Tuning a nanobody against the Arabidopsis B3 domain-containing protein At5g26805

Target sequence, which may represent one domain of the protein: MIKSLFYTFLQTKHQEESNNSRDPNYPLFPQEIEIRPIAYFPWEIIKTLTTDEIISKFQLPMEKIRDTMLRHASEEDIYRTKFMSCETNILVKDLDTNTIHQGKLWKHPCENNFALRESWIEEFVKRRRLVVGMVVGMYWDFEACMFCFSVLDGRQ

Starting nanobody: QVQLVESGGGLVQPGGSLRLSCVASGFTFSSGSTYVMGWFRQAPGKEREGLSYISGSKGGYTSYSDSVKGRFTISRDNAKNTVYLQMNSLKPEDTAVYYCVADLRYWAAELDYWGQGTQVTVSS

Co-folded model of the target and the binder:
Amino acid sequence: MIKSLFYTFLQTKHQEESNNSRDPNYPLFPQEIEIRPIAYFPWEIIKTLTTDEIISKFQLPMEKIRDTMLRHASEEDIYRTKFMSCETNILVKDLDTNTIHQGKLWKHPCENNFALRESWIEEFVKRRRLVVGMVVGMYWDFEACMFCFSVLDGRQ
Amino acid sequence: QVQLVESGGGLVQPGGSLRLSCVASGFTFSSGSTYVMGWFRQAPGKEREGLSYISGSKGGYTSYSDSVKGRFTISRDNAKNTVYLQMNSLKPEDTAVYYCVADLRYWAAELDYWGQGTQVTVSS
Repeated sequence: MIKSLFYTFLQTKHQEESNNSRDPNYPLFPQEIEIRPIAYFPWEIIKTLTTDEIISKFQLPMEKIRDTMLRHASEEDIYRTKFMSCETNILVKDLDTNTIHQGKLWKHPCENNFALRESWIEEFVKRRRLVVGMVVGMYWDFEACMFCFSVLDGRQ
Repeated sequence: QVQLVESGGGLVQPGGSLRLSCVASGFTFSSGSTYVMGWFRQAPGKEREGLSYISGSKGGYTSYSDSVKGRFTISRDNAKNTVYLQMNSLKPEDTAVYYCVADLRYWAAELDYWGQGTQVTVSS
């Protein structure tokens, strides 16, 4: 419930605007960091699980991956994700169980999304008994260099 | 209006060669520092597969998928606003429709422009 209210508030604050040039990822205040003293859980990816996520893969939007995990990637590396199939190992922390899991993030060039495939099913769907209709969240932790995962709404 | 027109496809025997051309119009490939063009293919019943790409900038870069590296070569002719794919040592599994693609917006998630495709058939 609390996570659902927080999600609603975040949506009201911003309708996604995905078409701008970006400055470097450093804030304007490089010294003291007190930008967000409250719970630092900005869910960058929020999904209601569908049949495909339960049986096959968890998709992560390219824009979200580009703005997070790949924020400092070269232009050539970004183009590789658009033109070529690519695969990389990642870590995903399950915040609900306080456990860290290896994931394999895969990108097909004709798709707009990265996907967690086999590891998603074993490490999350089966382990957490995820079902269609549950809402999950993910965000990227730049200090830990991993995604953080939580079930935001466990409704059937 | 951006257009990409492929040519050079056809029927060829295993071990043969073809050169595909992609003429671009509506933009100047070499003028955009982040412009990239490349080639995809799609065999019947299979997903589209990225093969190669080349940047428009001077001193730019090229890349190849493992399935074609060493056999295919991408190149460009800036004066003709054209990108080429030289395909050597062709195999029956190279049979597919080949598409020219252009990426003109670095920040976009999708590839911007696709040609209509040209058929390549490799058979005895």

The site on At5g26805 centered on a helical stretch carrying E75, E76, I78, Y79, R80, K82 and F83, a mixture of charged and hydrophobic side chains. Around it lay the target's helical residues M62 and R66 and loop residues such as M84, P109, C110 and N112. The starting nanobody met this surface with all three CDRs and part of its framework. Residues are numbered sequentially along each chain, not by an antibody scheme.

All structures and outcomes here were computed rather than measured, with each mutant judged by how a structure prediction model rated its interface.

1. V101L added a carbon to a binder residue at the base of CDR3, where valine rested against the target's F83. The mutant came out far behind the starting nanobody in the prediction, so the start remained the working design. No reliable binding pose emerged. The space beside F83 may have been too tight for leucine, or the mutation may have disturbed the footing of CDR3.

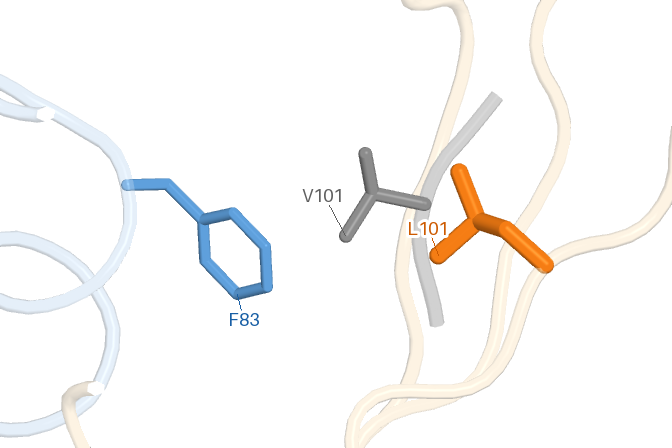
The binder's V101L mutation beside the target's F83, with the old side chain in gray, the new one in orange and the target in blue. Throughout, dashed lines are the polar contacts of just the one model drawn; the text goes by what most predictions agree on, which may be fewer bonds.

2. A108E placed an acid in CDR3, where the binder's alanine hydrogen-bonded through its backbone to the target's K82. By the score, the mutant was about level with the working design, and it was not kept. Glutamate preserved that bond but formed no salt bridge, while the binder's R48 lost a backbone hydrogen bond to the target's H108. A main-chain contact can survive a change of side chain, which probably explained the tolerance.

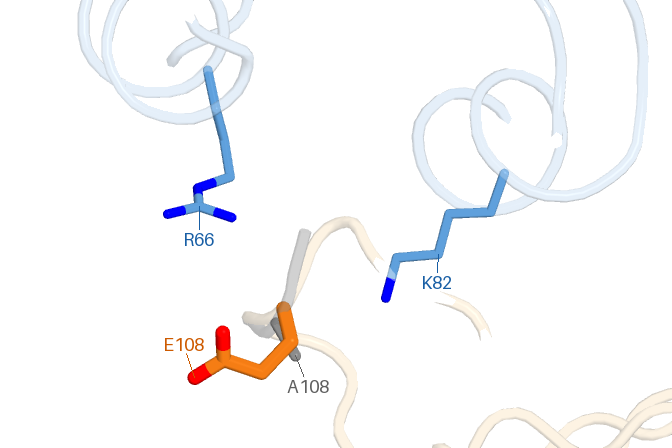
A108E in the binder, shown with the target's R66 and K82.

3. A108S replaced the same alanine, with its backbone bond to the target's K82, by a small polar residue. This mutant came out slightly ahead in the prediction and became the working design. The backbone of S108 now hydrogen-bonded to the target's R66 as well as K82. Since the new bond did not involve the hydroxyl, serine may have helped by subtly adjusting the loop.

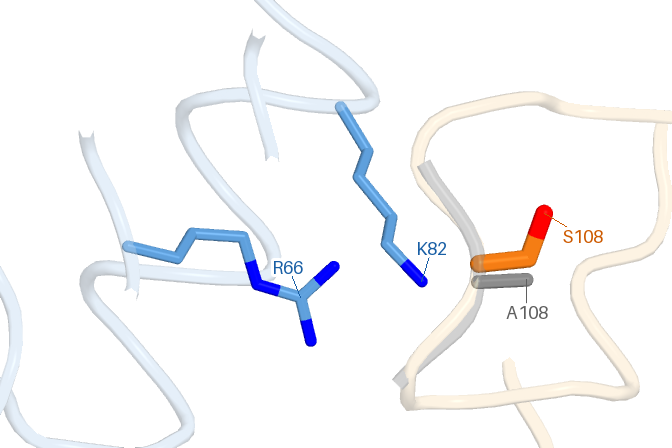
A108S in the binder, shown with the target's R66 and K82.

4. V36M+S108M introduced two long, flexible side chains. The binder's V36, in CDR1, had touched the target's Y79 and F83, while S108 made its backbone bonds to R66 and K82. The pair was far inferior by the score and was dropped. The model could not place this nanobody with confidence. Crowding of the target's aromatic rings by M36 was a plausible cause, although the two mutations could not be separated.

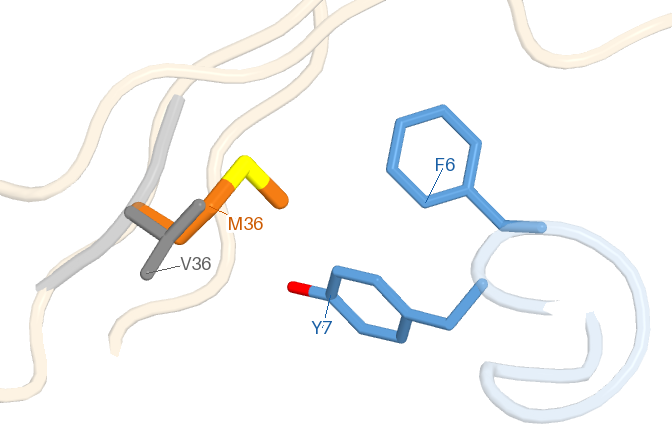
V36M with the target's F6 and Y7, the previous binder superimposed on the new pose.

5. V36T+Y61H made two binder positions more polar. V36 lay against the target's Y79 and F83, and Y61, in CDR2, against E76 and Y79. The prediction put the mutant behind the working design, which stayed unchanged. T36 retained both contacts and added a hydrogen bond to Y79, but H61 touched only E76. The binder also lost the hydrogen bond from E47 to the target's H108, along with the packing of Y53 against R80 and D103 against K82. These losses may have outweighed the new bond, though neither mutation could be blamed alone.

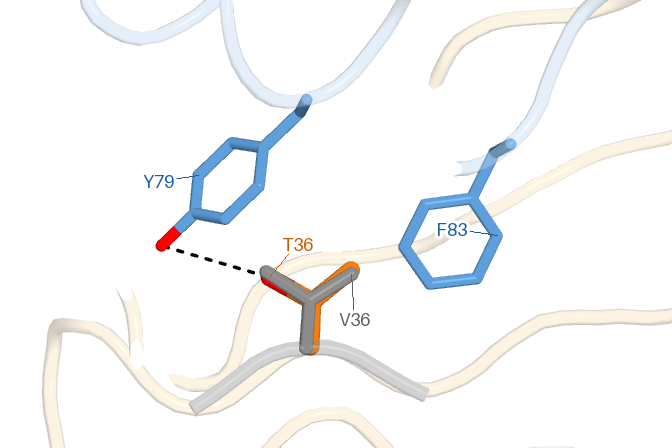
V36T in the binder, beside the target's Y79 and F83.

6. V36F, made alone, put an aromatic ring where the binder's valine met the target's Y79 and F83. It came out far behind in the prediction and was discarded. There was no trustworthy pose from which to read contacts. Aromatic rings often pack well together, but they need room, and this position probably had too little.

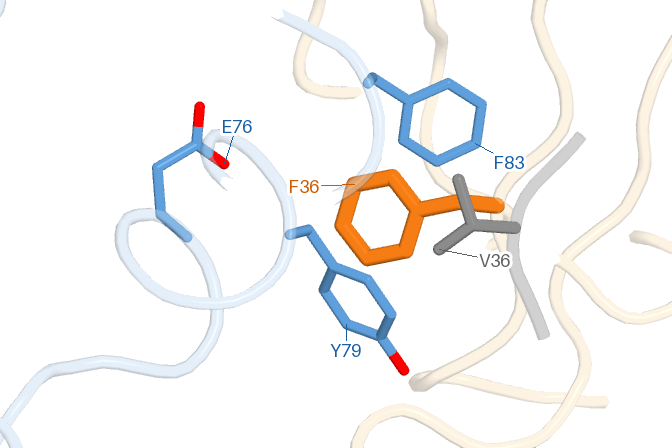
V36F in the binder, with the target's E76, Y79 and F83.

7. V36A+Y53L shrank two binder side chains that shared a patch of the target. V36 contacted Y79 and F83, while Y53, in CDR2, covered Y79, R80, F83 and M84. The mutant was superior by the score, and both mutations were carried forward. A36 and L53 kept all those partners. The binder's Y61 gained hydrogen bonds to the backbone of the target's E75 and E76, and the backbone of its Y64 bonded to R80. Meanwhile, the binder's F40 lost contact with C110, and its R48 lost the bond to H108. Smaller side chains may have let the helix settle closer, but the credit belonged to the pair.

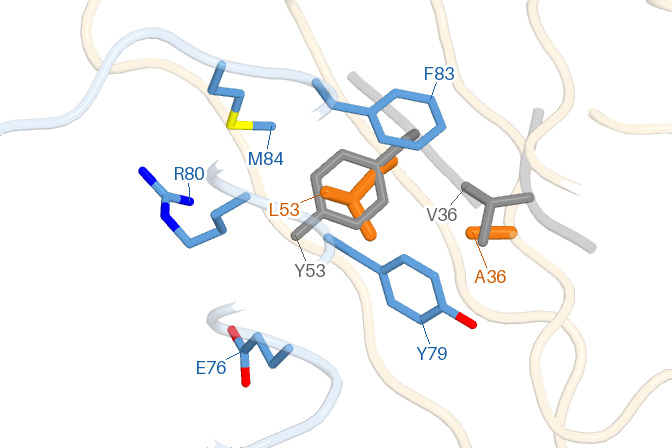
V36A+Y53L in the binder, with the target's E76, Y79, R80, F83 and M84.

8. D103V removed a negative charge from CDR3, where the binder's aspartate formed a salt bridge with the target's K82 and lay against K82 and F83. In the prediction, this mutant fell far behind the working design and was rejected. Its pose was too uncertain to interpret. Valine cannot pair with a lysine's charge, so the likeliest explanation was that K82 had lost a partner it needed within the interface.

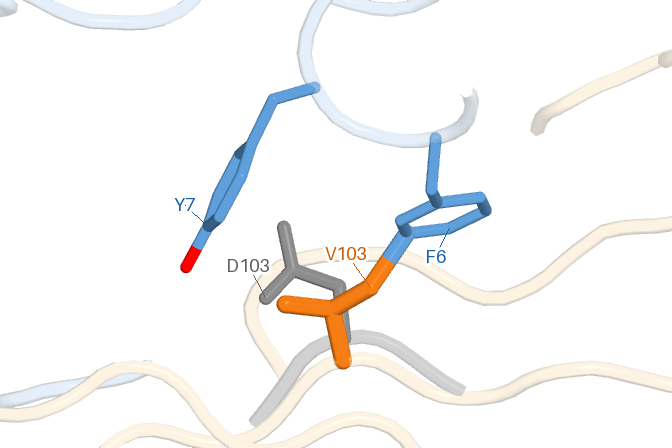
D103V with the target's F6 and Y7, the previous binder superimposed on the new pose.

9. A36V+E110M restored the binder's original valine at 36 and replaced a CDR3 acid with methionine. A36 had touched the target's Y79 and F83, and E110 had both contacted and hydrogen-bonded to N112. The result was far inferior by the score, so A36 and E110 stayed. No dependable pose was found. Valine might have fitted poorly alongside L53, or the polar contact with N112 might have mattered, and this mutant could not distinguish the two.

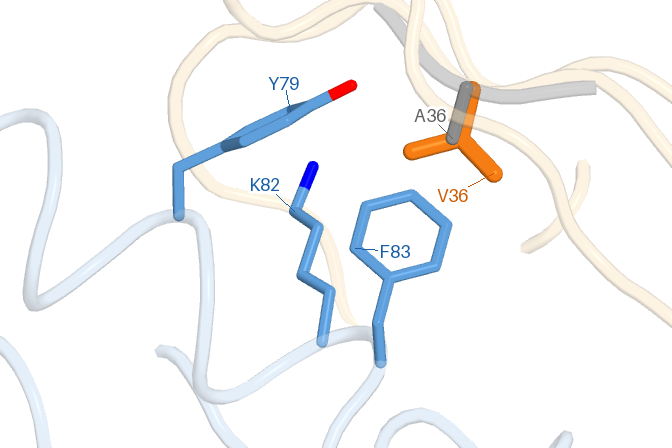
A36V with the target's Y79, K82 and F83, the previous binder superimposed on the new pose.

10. T34I made a CDR1 residue hydrophobic. The binder's threonine had engaged the target through a hydrogen bond from its own backbone to Y79. The mutant came out behind in the prediction and was set aside. I34 packed against the target's E75 and Y79 but lacked that bond. The binder's Y35 and S55 picked up contacts with Y79, and its R48 regained the bond to H108. However, its Y61 lost both the packing against Y79 and the bonds to the backbone of E75 and E76. The rearrangement around the helix apparently cost more than it supplied.

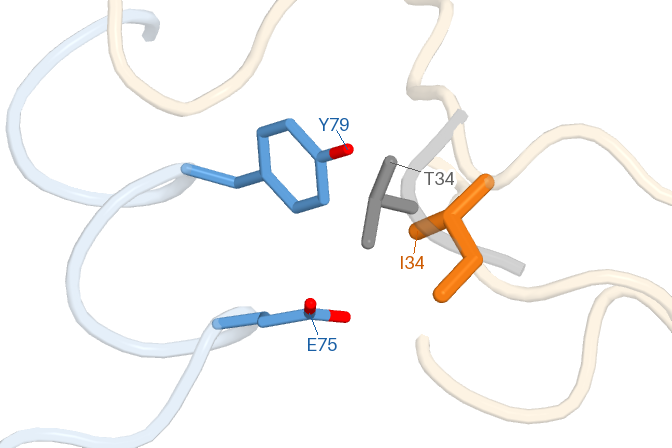
T34I in the binder, beside the target's E75 and Y79.

11. T34R exchanged the same threonine, backbone-bonded to the target's Y79, for a long, positively charged residue. Superior by the score, this mutant became the working design. R34 kept the bond to Y79 and added a salt bridge with the target's E75, although the binder's Y61 gave up its bond to the E75 backbone. The likely advantage was reaching E75 while preserving the main-chain link to Y79, which isoleucine had not done.

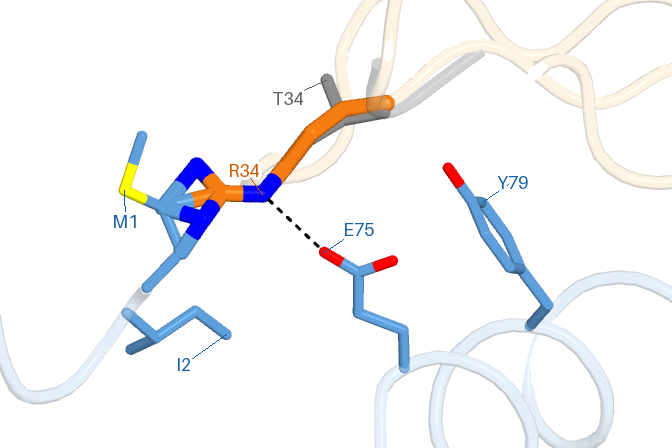
T34R with the target's M1, I2, E75 and Y79, the previous binder superimposed on the new pose.

12. Y106E swapped a CDR3 aromatic residue for an acid. The binder's tyrosine had lain across the target's E75, I78 and Y79, with backbone hydrogen bonds to R66 and K82. The mutant was inferior by the score, and tyrosine was retained. Of those contacts, E106 kept only the bond to K82. Its charge sat close to that of E75, and the salt bridge between the binder's R34 and E75 disappeared. Lost packing and repulsion between the acids probably both contributed.

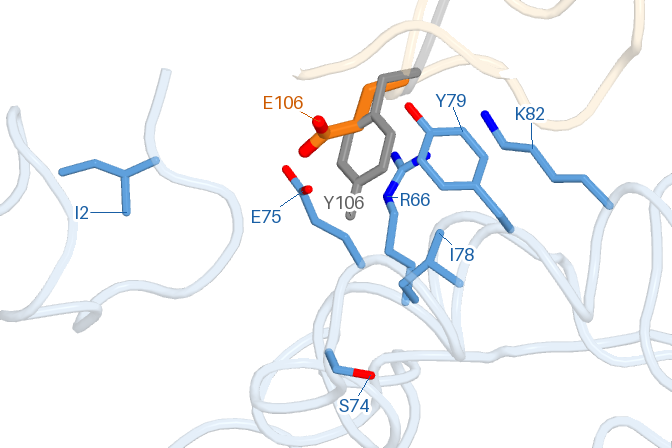
Y106E in the binder, among target residues including R66, E75, I78, Y79 and K82.

13. R34Y+Y61W changed two binder residues facing the same end of the helix. R34 had its salt bridge to the target's E75 and backbone bond to Y79, while Y61 touched E75, E76 and Y79 and hydrogen-bonded to the E76 backbone. The pair came out behind in the prediction and was not adopted. Y34 packed against E75 and kept the bond to Y79. W61 touched the same residues as before but hydrogen-bonded to E75 instead. Elsewhere, the binder's S63 gained contacts with E76 and its E47 with H108, while its E110 let go of N112. From this mutant alone, either the lost charge or the bulkier ring could have been responsible.

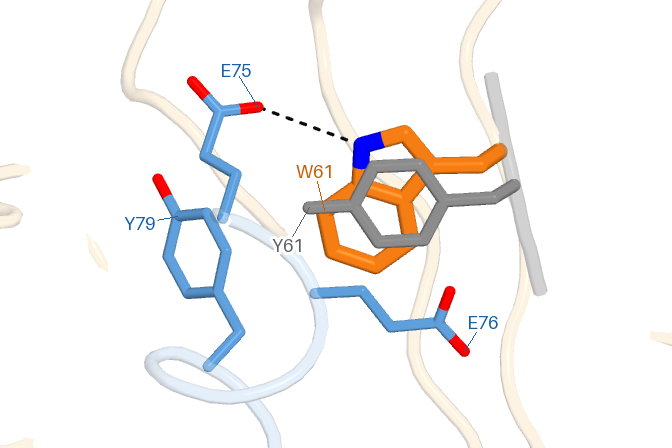
Y61W in the binder, with the target's E75, E76 and Y79.

14. R34Y alone replaced the binder's arginine, which paired with the target's E75 and bonded through its backbone to Y79. The prediction placed it about even with the working design, so R34 was kept. Y34 again rested against E75 and held the bond to Y79. The binder's Y61 and S63 gained hydrogen bonds to the E75 backbone and to E76, respectively, while its Y106 and E110 lost packing against E75 and N112. The salt bridge therefore seemed replaceable, which pointed to Y61W, at least alongside Y34, as the cause of the previous mutant's decline.

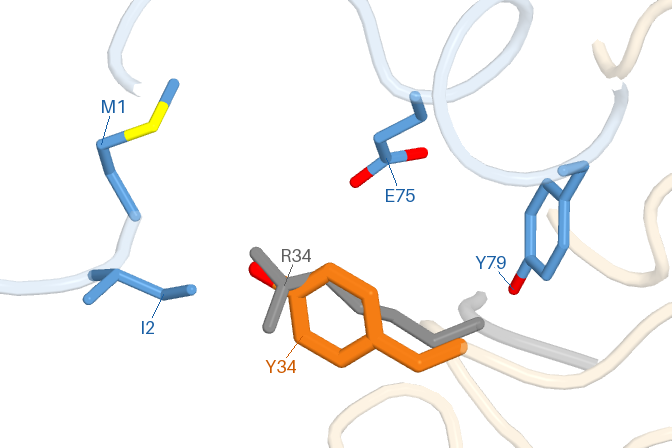
R34Y in the binder, with the target's M1, I2, E75 and Y79.

The best design overall was mutant 11, which carried T34R+V36A+Y53L+A108S relative to the start. It came out far ahead of the starting nanobody in the prediction, and its interface was modelled with moderate confidence.

Final sequence: QVQLVESGGGLVQPGGSLRLSCVASGFTFSSGSRYAMGWFRQAPGKEREGLSLISGSKGGYTSYSDSVKGRFTISRDNAKNTVYLQMNSLKPEDTAVYYCVADLRYWSAELDYWGQGTQVTVSS

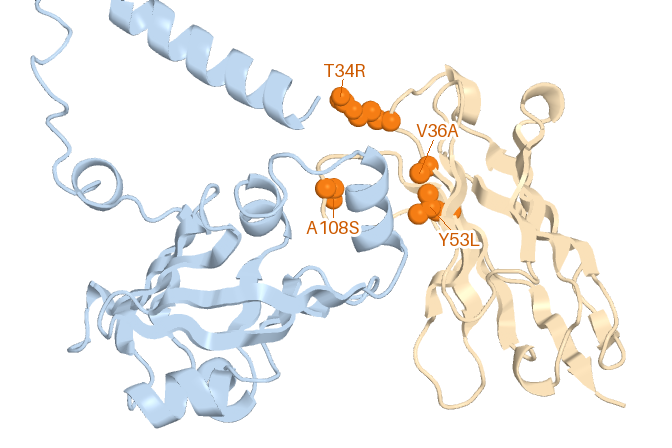
The whole final complex, with the target in pale blue, the binder in pale orange and the side chains that differ from the start as orange spheres.

For this target, the predictions favor a binder that leaves room for the aromatic pair Y79 and F83. On the binder, that means modest hydrophobic side chains: alanine at 36 together with leucine at 53, and valine at 101. They also favor aspartate at binder position 103 to pair with the target's K82, supported by CDR3 backbone bonds to K82 and R66, with a slight preference for serine at 108. Near the target's E75 and E76, they prefer tyrosines at binder positions 61 and 106, and a residue at 34, such as arginine or tyrosine, that reaches E75 while keeping its backbone bond to Y79. Glutamate at 110 is a reasonable one to keep for the target's N112, though it was never changed alone. The choices to avoid in the binder are extra bulk at 36 or 101, valine in place of the acid at 103, isoleucine at 34, an acid at 106 and, probably, tryptophan at 61.